# A Nanobody on an Acyl Carrier Protein: What Each Substitution Teaches

Our target is the acyl carrier protein from Pinirhizobacter, a small helical protein of the family that carries growing acyl chains. The binder is a nanobody. Both are numbered sequentially along the chains shown, so the nanobody numbers follow no antibody scheme.

Target sequence: MSTIPAEALSNDDILARLKDVLHETFEIDPAKVTPEAHLFTDLELDSIDAIDLAIQVQDMTGARIKPEDFKSVRTVGDVVATVRALIER

Starting nanobody: QVQLVESGGGVVQPGRSLRLSCAASGSLSSFVIIGWYRQAPGKQRELVASIITIFDEKNYADSVKGRFTISRDNSKNTMYLQMNSLKPEDTAVYYCYAIKLDPRPGSRAERYYYWGQGTQVTVSS

Here is the predicted structure of the unmutated complex.
């Protein structure tokens, strides 16, 4: 499964994949991973975790992340929107 | 196994420039953060400048903004600190440092911190 068309992935599909990453890499209970969950306060990620997450998103999308892409990211929903934007580039 | 080696320190007069180099034994692009700390006698080690490598984002301590520039040359696995308009308060041992992430199945990546041995910079008349 090397390529999935962007129009075939819903925001719910992206959220589900993010839940897997957050669970498998960061040991976060998937039940905590809602679009409203704040990365630093609710999920308790630190700044190095945020860099690691950015690398995971790069790997997921195959697209290079720029500082602008992550500048306003605070919640899981913000990450979903970032992933969507990178896929559509 | 990763080693960081600083060079370029010395004694200079106020207002002059120095360029510090830090050569890595491995690939600089494998680190998530690279940069420089300094420690003056009787003071705590403080951040001078850093690069978040995935973003190529450079950060500076307020005390050095506009005077110091961090850079890197990935082809030589070397980072640099250009220090202009040096002041006596810049006198310190300067350390390069780097952070590497090593992924682990089912857990957070391991964090490895690497430090150079330090190079002395002395600014005095």
């Amino acid at each position: 499964m090397s390529t999935i068309p962007a129009e075939a992935l819903s925001n719910d599909d992206i959220l589900a994949r993010l839940k897997d990453v957050l669970h498998e890499t960061f040991e976060i209970d998937p039940a905590k991973v809602t679009p409203e969950a704040h990365l630093f306060t609710d999920l308790e990620l630190d700044s190095i975790d945020a860099i690691d997450l950015a690398i995971q998103v790069q790997d997921m999308t195959g697209a290079r992340i720029k500082p602008e892409d992550f500048k306003s990211v605070r919640t899981v929903g913000d990450v979903v929107a970032t992933v969507r934007a990178l896929i559509e580039r | 196994q990763v080693q960081l080696v600083e060079s370029g320190g010395g004694v200079v007069q106020p207002g002059r420039s120095l360029r510090l180099s830090c050569a890595a034994s491995g690939s600089l692009s494998s680190f998530v953060i690279i940069g420089w700390y300094r420690q003056a006698p009787g003071k705590q080690r403080e951040l001078v400048a850093s690069i978040i490598t995935i973003f190529d984002e450079k950060n500076y301590a307020d005390s050095v903004k506009g005077r110091f520039t961090i850079s890197r040359d990935n082809s030589k696995n070397t980072m640099y600190l250009q220090m202009n308009s040096l002041k006596p308060e810049d006198t310190a041992v300067y350390y390069c440092y780097a952070i590497k992430l090593d992924p682990r199945p089912g857990s957070r990546a391991e964090r490895y911190y690497y430090w150079g041995q330090g190079t002395q910079v002395t600014v005095s008349s």

Everything here, structures and binding outcomes alike, is predicted from computer models of the two proteins together; nothing has been measured.

The site has two characters. One part is greasy: target residues Ala54, Ile55, Ile65, Pro67 and Phe70, with Ile51 close by. The other is acidic: Glu24, Asp46, Asp49 and Asp52. In the starting model, the binder's CDR1 and CDR2 cover the greasy part with Val32, Ile33, Ile52, Ile54 and Phe55. CDR3 covers the acidic part, where Arg108 pairs with Asp49, and Arg111 with Asp46 and Asp49. Gly106 and Ser107 add backbone hydrogen bonds to Glu24.

## 1. S107D and R111K

The first mutant carries two substitutions in CDR3. Ser107 bonds to Glu24 through its backbone, and Arg111 forms salt bridges with Asp46 and Asp49 while resting on Ile48. Predicted binding is greatly reduced, so the starting design stays. The model finds no trustworthy placement for either new residue. One plausible factor is that Asp107 brings negative charge close to Glu24, but the two changes can't be separated.

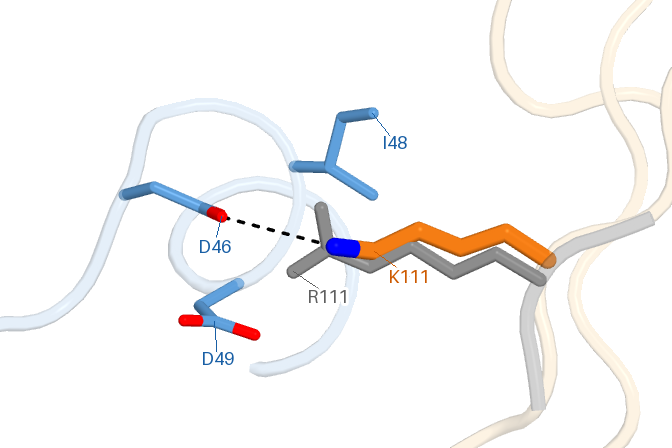
R111K in close-up near target residues Asp46, Ile48 and Asp49, with the old side chain in gray, the new one in orange and the target in blue. Only one of the repeated predictions is pictured each time, with dashes for its possible hydrogen bonds; a bond that most other predictions lack is treated as absent in the text.

## 2. Y113W

Tyr113, late in CDR3, only grazes the target's Ile48. Here it becomes tryptophan, a larger aromatic. Predicted binding is essentially unchanged, and the best design so far is kept. Trp113 makes no lasting contact with the target, which probably explains the indifference: there was little to lose.

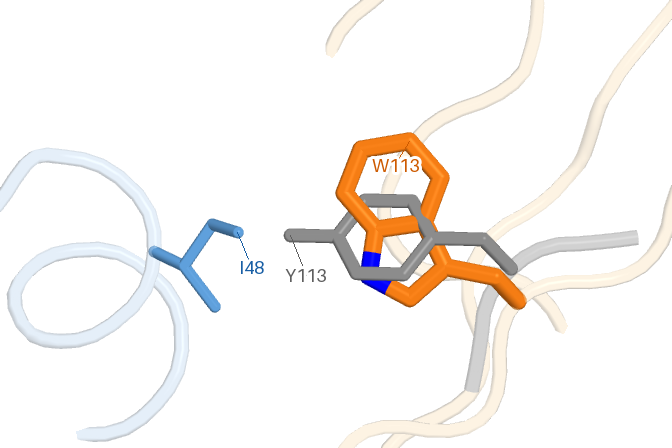
Y113W in close-up beside target residue Ile48.

## 3. F55S and R111K

Phe55 of CDR2 sits against Ile65, Lys66, Pro67 and Phe70 of the target. This mutant makes it serine, and again swaps Arg111 for lysine. The mutant is far less likely to bind, by the model, and is dropped. Neither new residue is placed reliably. Serine is small and polar, so it likely cannot fill the greasy space of a phenylalanine, though R111K may share the blame.

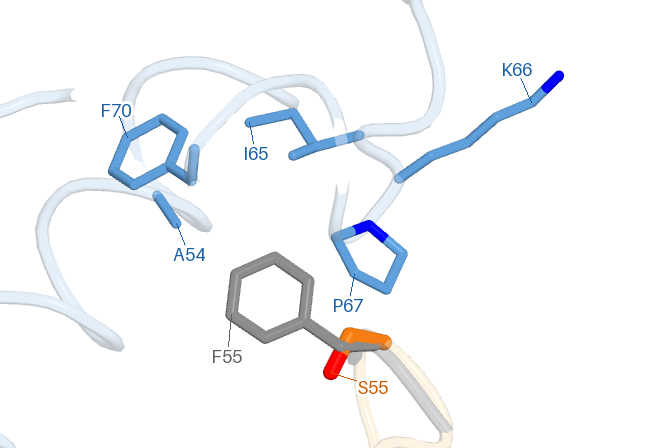
F55S laid onto the earlier design's pose, near target residues Ala54, Ile65, Lys66, Pro67 and Phe70.

## 4. I52L and R111G

Ile52 in CDR2 touches the target's Ile51; in this mutant it becomes leucine. Arg111, with its two acidic partners, becomes glycine. The pair is predicted to be severely damaging, and the best design so far stands. No dependable contacts can be read for either position. Glycine removes the positive charge facing Asp46 and Asp49, a likely part of the loss; what I52L does alone remains unknown.

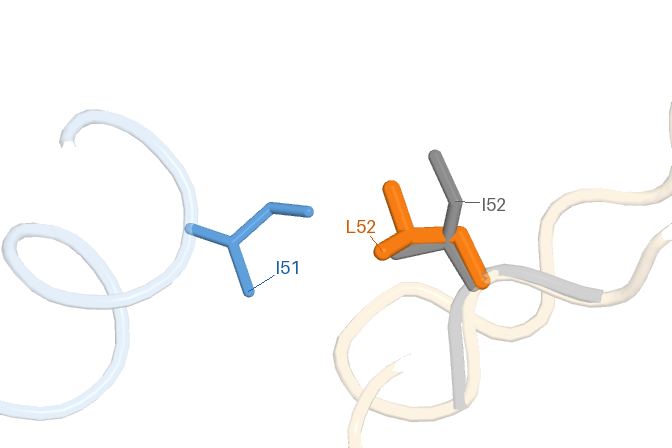
I52L laid onto the earlier design's pose, beside target residue Ile51.

## 5. V32T and R108K

In CDR1, Val32 lies on the target's Ile51, and it becomes threonine. In CDR3, Arg108 pairs with Asp49 and bonds through its backbone to Thr25; it becomes lysine. The mutant comes out behind in the prediction and is set aside. Yet the contacts look healthy: Thr32 still meets Ile51, and Lys108 keeps its salt bridge and backbone bond and also reaches Phe26. Threonine's added polarity against isoleucine may cost something, but the contacts don't explain the result.

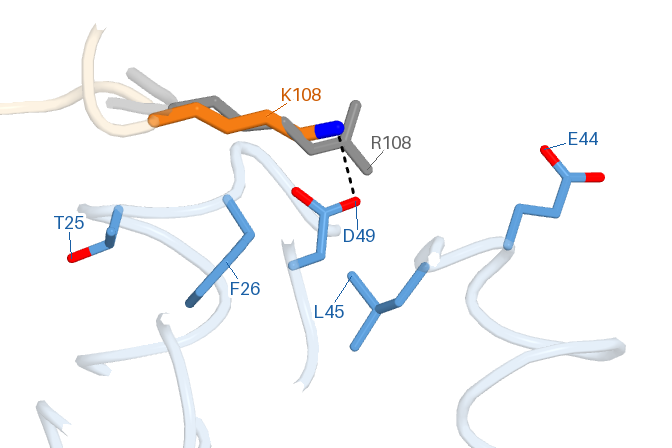
R108K in close-up near target residues Thr25, Phe26, Glu44, Leu45 and Asp49.

## 6. R111W

Now Arg111 changes by itself, to tryptophan. The arginine holds Asp46 and Asp49 and lies along Ile48. By the model, the interaction becomes much weaker, and the mutant is not carried forward. Trp111 has no reliable placement. Tryptophan is large but uncharged, so it presumably cannot replace the pairing with two aspartates. This time no second substitution clouds the picture.

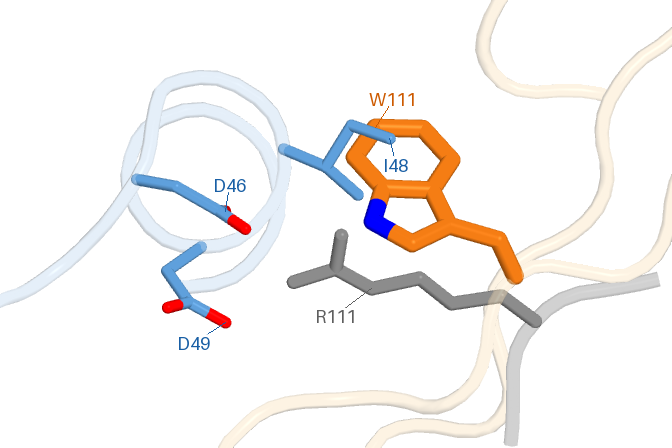
R111W laid onto the earlier design's pose, near target residues Asp46, Ile48 and Asp49.

## 7. I54E

Ile54 in CDR2 rests on the target's Ala54 and Ile55. The single substitution here puts a charged glutamate in that greasy-looking spot. It is predicted to be advantageous, and the mutant becomes the best design so far. Glu54 still touches Ile55, and it gains a hydrogen bond to Gln58 and a salt bridge with Arg64, whose side is also met by the binder's backbone. Phe55 gives up its contact with Pro67. The likely reason is that a negative side chain finds polar and positive partners at the edge of the greasy patch.

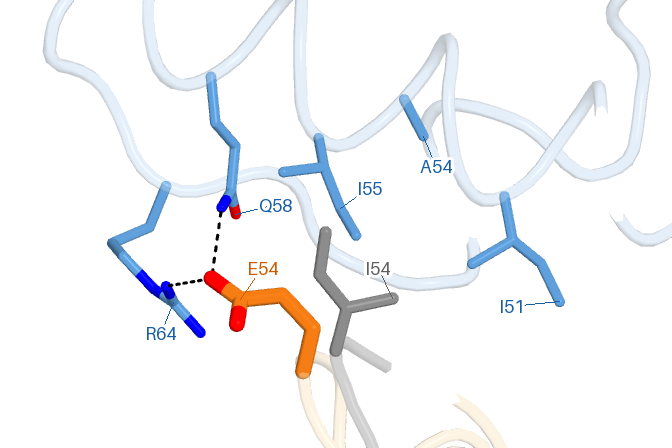
I54E in close-up near target residues Ile51, Ala54, Ile55, Gln58 and Arg64.

## 8. E57D and P103H

Glu57 in CDR2 touches Pro67 and forms a salt bridge with the target's Lys71; it is shortened to aspartate. Pro103 in CDR3 has no steady contact, and it becomes histidine. This mutant comes out ahead in the prediction and takes over as the best design so far. Asp57 keeps both of its predecessor's contacts, while His103 gains a hydrogen bond to Asp52 and sits against it. The new polar contact is the natural candidate for the gain, though the two substitutions were never modelled apart.

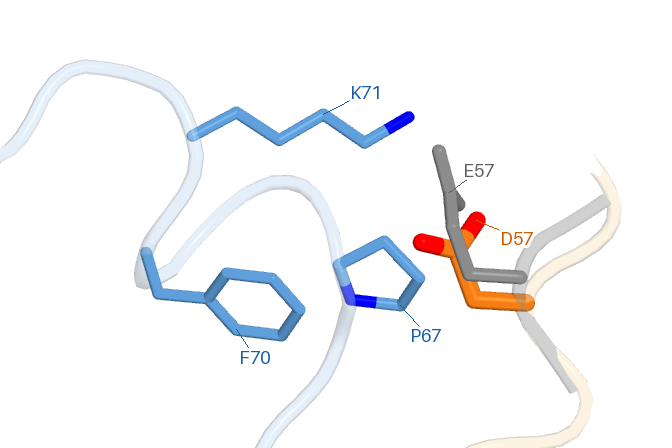
E57D in close-up near target residues Pro67, Phe70 and Lys71.

## 9. V32I and S107H

Val32 now only brushes Ile51 and Ile55 of the target, and it grows to isoleucine. Ser107, still bonded to Glu24 through its backbone, becomes histidine. The modelled interaction gets stronger, and this mutant is the new best design so far. Ile32 settles on Ile51, Asp52 and Ile55, and His107 preserves the backbone bond. Nearby, Arg108 trades its backbone bond to Thr25 for contact with Glu27. Isoleucine's extra bulk probably helps cover the greasy surface, but S107H may contribute too.

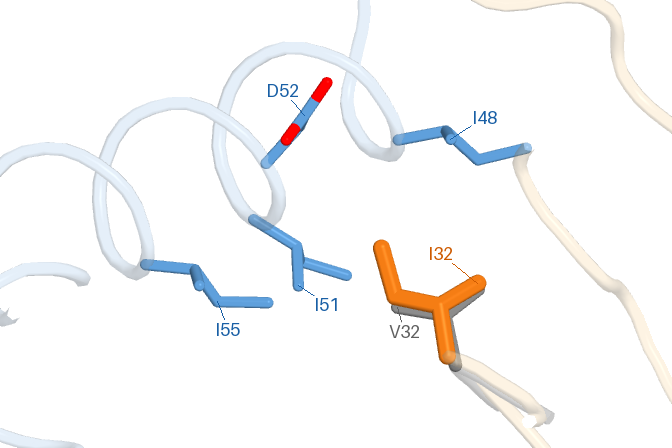
V32I in close-up near target residues Ile48, Ile51, Asp52 and Ile55.

## 10. I32W and I33L

Two CDR1 neighbours change together. Ile32 covers Ile51, Asp52 and Ile55, and becomes tryptophan; Ile33 touches Ile51, and becomes leucine. Predicted binding falls sharply, so the best design so far remains. The model offers no firm position for either residue. Tryptophan may simply be too big for the space isoleucine occupies, although I33L is not excluded as a cause.

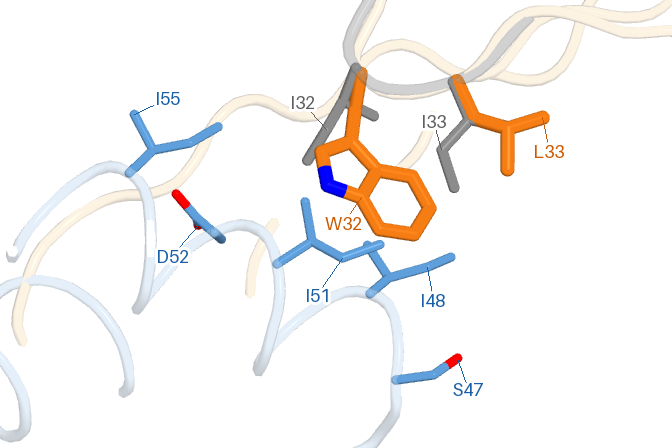
I32W and I33L laid onto the earlier design's pose, near target residues Ser47, Ile48, Ile51, Asp52 and Ile55.

## 11. H107W and A109K

In CDR3, His107 makes its backbone bond to Glu24, and Ala109 lightly touches Thr25 and Asp52. They become tryptophan and lysine. The mutant is less likely to bind, by the model, and is discarded. Trp107 loses steady contact, Lys109 touches no more than alanine did, and the backbone bonds from Gly106 to Glu24 and from Arg108 to Glu27 disappear. A bulky Trp107 may disturb this stretch of loop; the added positive charge, at any rate, brings no visible new contact.

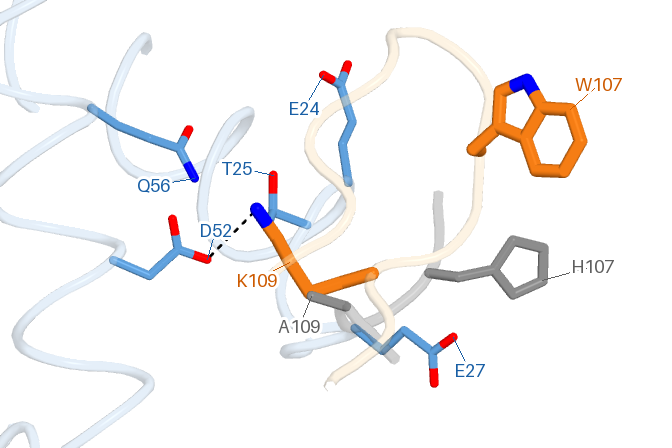
H107W and A109K in close-up near target residues Glu24, Thr25, Glu27, Asp52 and Gln56.

## 12. I33R and L101G

Ile33 lies on the target's Ile51, and Leu101 of CDR3 lies on Ile48 and Asp52. In this mutant the first becomes arginine and the second glycine. Together they are predicted to be highly damaging, and the best design so far is retained. Neither residue has a believable placement. A charge facing isoleucine and a missing leucine side chain could each hurt, and the model doesn't say which matters more.

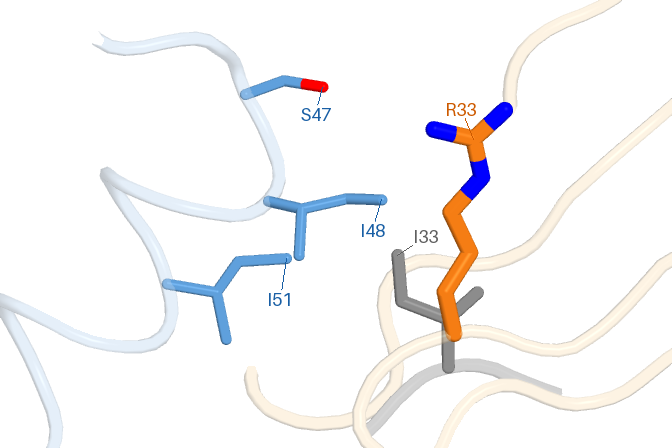
I33R in close-up near target residues Ser47, Ile48 and Ile51.

## 13. F55L and Y113Q

Phe55 now touches Ala54, Ile55, Ile65 and Phe70 of the target, while Tyr113 grazes Ile48. They become leucine and glutamine. Predicted binding is reduced, and the mutant goes no further. Leu55 holds on to Ile65 alone, and Gln113 has no steady contact. Elsewhere, Asp57 loses its salt bridge with Lys71, and Leu101 its contact with Ile48. Leucine is greasy but smaller and not aromatic, so it probably covers less of this patch.

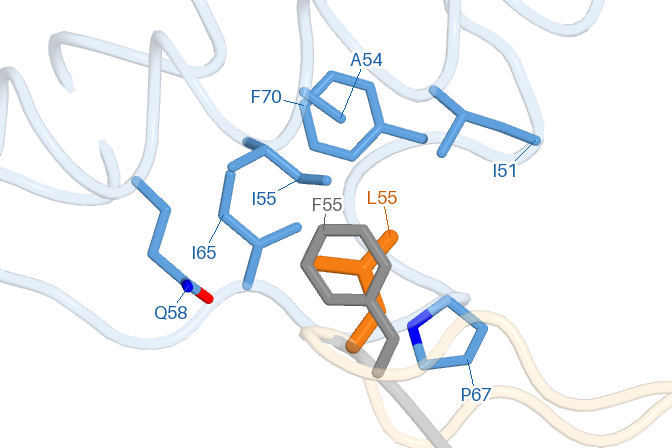
F55L in close-up near target residues Ile51, Ala54, Ile55, Gln58, Ile65, Pro67 and Phe70.

## 14. N59S and R111Q

Asn59, at the end of CDR2, just reaches the target's Lys71, and becomes serine. Arg111, paired with Asp46 and Asp49, becomes glutamine. This mutant lands far behind in the prediction, leaving the best design so far in place. Ser59 loses its slight contact. Gln111 still lies on Ile48, but both salt bridges are gone. Glutamine is polar yet uncharged, which likely accounts for much of the drop.

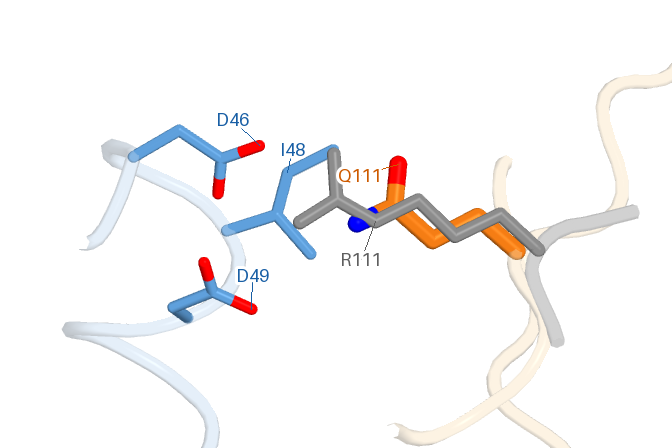
R111Q in close-up near target residues Asp46, Ile48 and Asp49.

## 15. I99W and Y113F

Ile99 and Tyr113, both in CDR3, each make only light contact with the target's Ile48. They become tryptophan and phenylalanine. The modelled interaction gets much weaker, and the mutant is rejected. No secure placement emerges for either one. Such faint contacts don't explain so large a loss; the bulk of Trp99 may disturb the loop, but that is a guess.

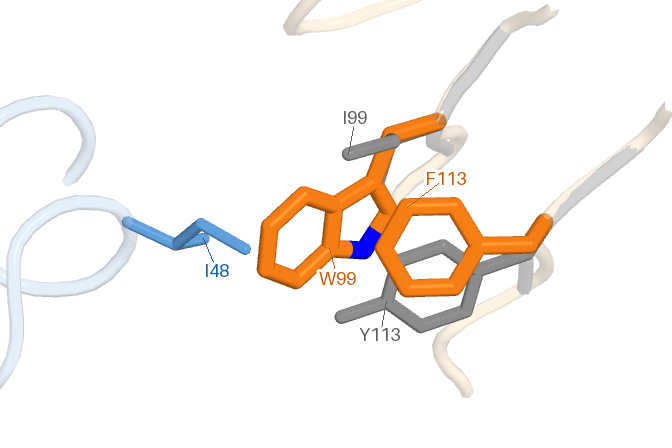
I99W and Y113F laid onto the earlier design's pose, beside target residue Ile48.

## 16. E54K and D57S

Glu54 touches the target's Ile55 and hydrogen-bonds to Gln58. Asp57 touches Pro67 and pairs with Lys71. Here they become lysine and serine, so CDR2 gives up two negative charges. The mutant is predicted to bind less well, and the best design so far holds. Lys54 keeps Ile55 but not Gln58; Ser57 barely meets Pro67 and has no salt bridge. Phe55 also loses Phe70. Losing the negative charge opposite Lys71 is a likely contributor.

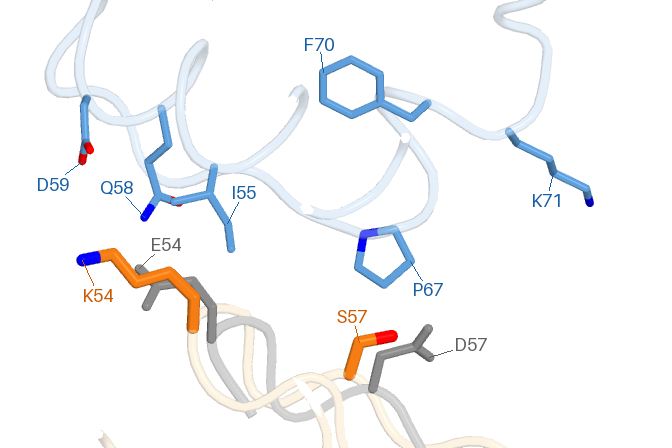
E54K and D57S in close-up near target residues Ile55, Gln58, Asp59, Pro67, Phe70 and Lys71.

## 17. I32W and H107E

Tryptophan returns at position 32, replacing the isoleucine that covers Ile51, Asp52 and Ile55. Alongside it, His107, with its backbone bond to Glu24, becomes glutamate. The combination is predicted to be strongly damaging and is not kept. Neither new side chain is placed with any certainty. Excess size at 32 and negative charge near Glu24 are both reasonable suspects.

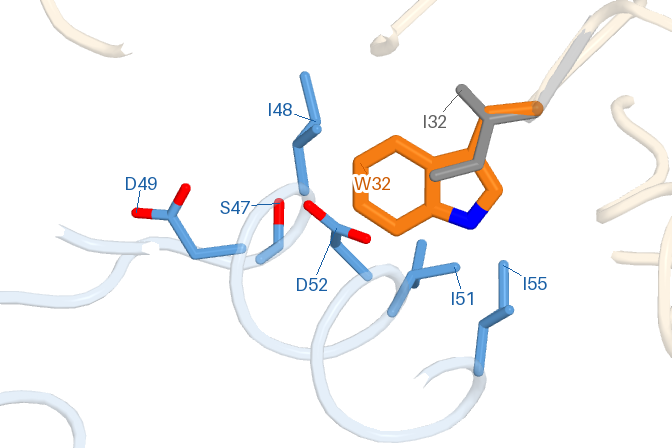
I32W laid onto the earlier design's pose, near target residues Ser47, Ile48, Asp49, Ile51, Asp52 and Ile55.

## 18. I32H and Y113M

Ile32 changes again, this time to histidine, and Tyr113, which skims Ile48, becomes methionine. Predicted binding is reduced, and the best design so far survives. His32 retains only a faint touch on Ile55, and Met113 has no steady contact. Histidine is more polar than isoleucine, and so probably suits this greasy surface less well.

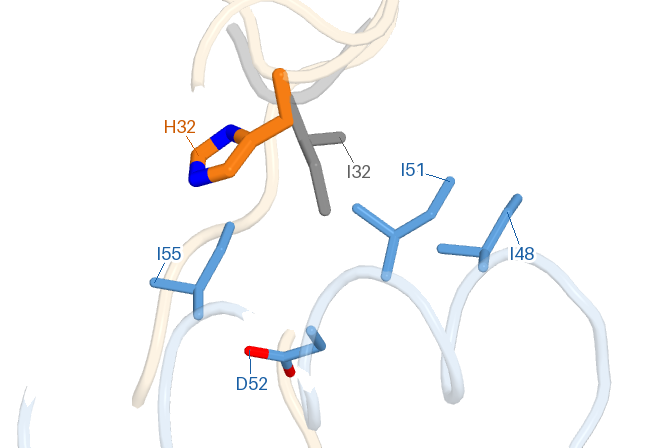
I32H in close-up near target residues Ile48, Ile51, Asp52 and Ile55.

## 19. Y113N

Tyr113, with its light touch on Ile48, becomes asparagine, and nothing else changes. The substitution is predicted to be tolerated, with binding about the same, so the best design so far is not replaced. Asn113 makes no steady contact. As the tyrosine contributed so little contact, its loss plausibly costs little.

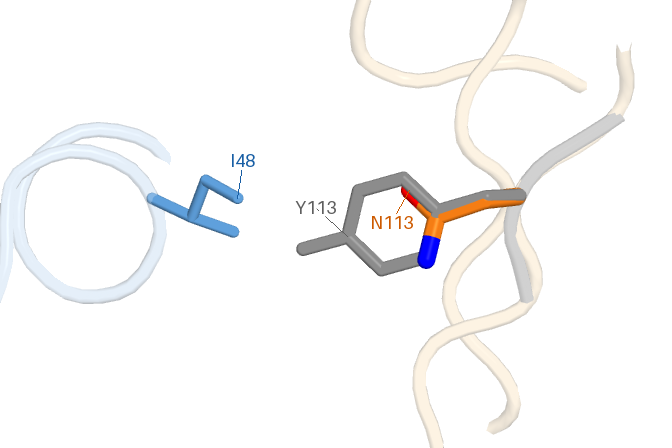
Y113N in close-up beside target residue Ile48.

## The design that remains

The overall best is the mutant from trial 9. It carries V32I, I54E, E57D, P103H and S107H, and its predicted binding is far better than that of the starting design.

Final nanobody: QVQLVESGGGVVQPGRSLRLSCAASGSLSSFIIIGWYRQAPGKQRELVASIITEFDDKNYADSVKGRFTISRDNSKNTMYLQMNSLKPEDTAVYYCYAIKLDHRPGHRAERYYYWGQGTQVTVSS

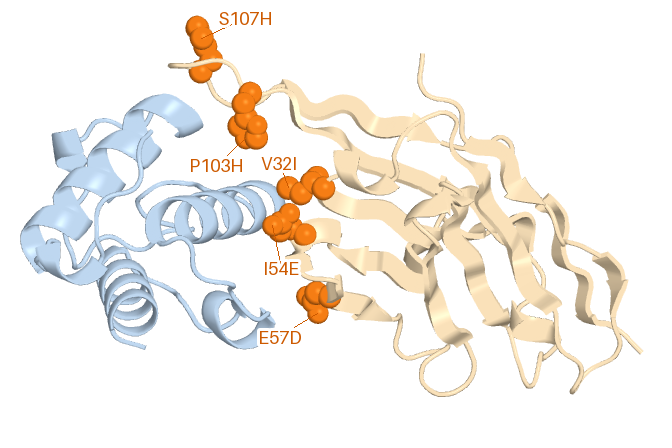
The whole final complex, with the target in pale blue, the binder in pale orange and the side chains that differ from the start as orange spheres.

## What this target wants from a binder

The predictions favor a binder that matches both characters of the site. Against the acidic part, keep arginine at 111. Tryptophan fails there alone, and lysine, glycine and glutamine all fail in company. Arg108 also pairs with Asp49; lysine keeps that pairing, but was modelled only in a weaker double mutant.

Against the greasy part, position 32 favors a mid-sized greasy side chain: isoleucine sits in the best design, while threonine, histidine and tryptophan all appear in losing pairs. Phenylalanine looks best at 55, since serine and leucine both came with losses, again in pairs. Ile33, Ile52 and Leu101 are best left alone until their substitutions are tested singly.

At the rim of CDR2, glutamate at 54 is the clearest gain, because it was modelled by itself. A negative residue at 57 suits Lys71. In CDR3, histidine at 103 can meet Asp52, and histidine at 107 is compatible with the backbone bond to Glu24; both arrived with partners, so their own shares are unknown. Avoid acidic residues at 107, where aspartate and glutamate appear only in heavily losing pairs. Position 113 is the place for freedom: tryptophan and asparagine alone change almost nothing.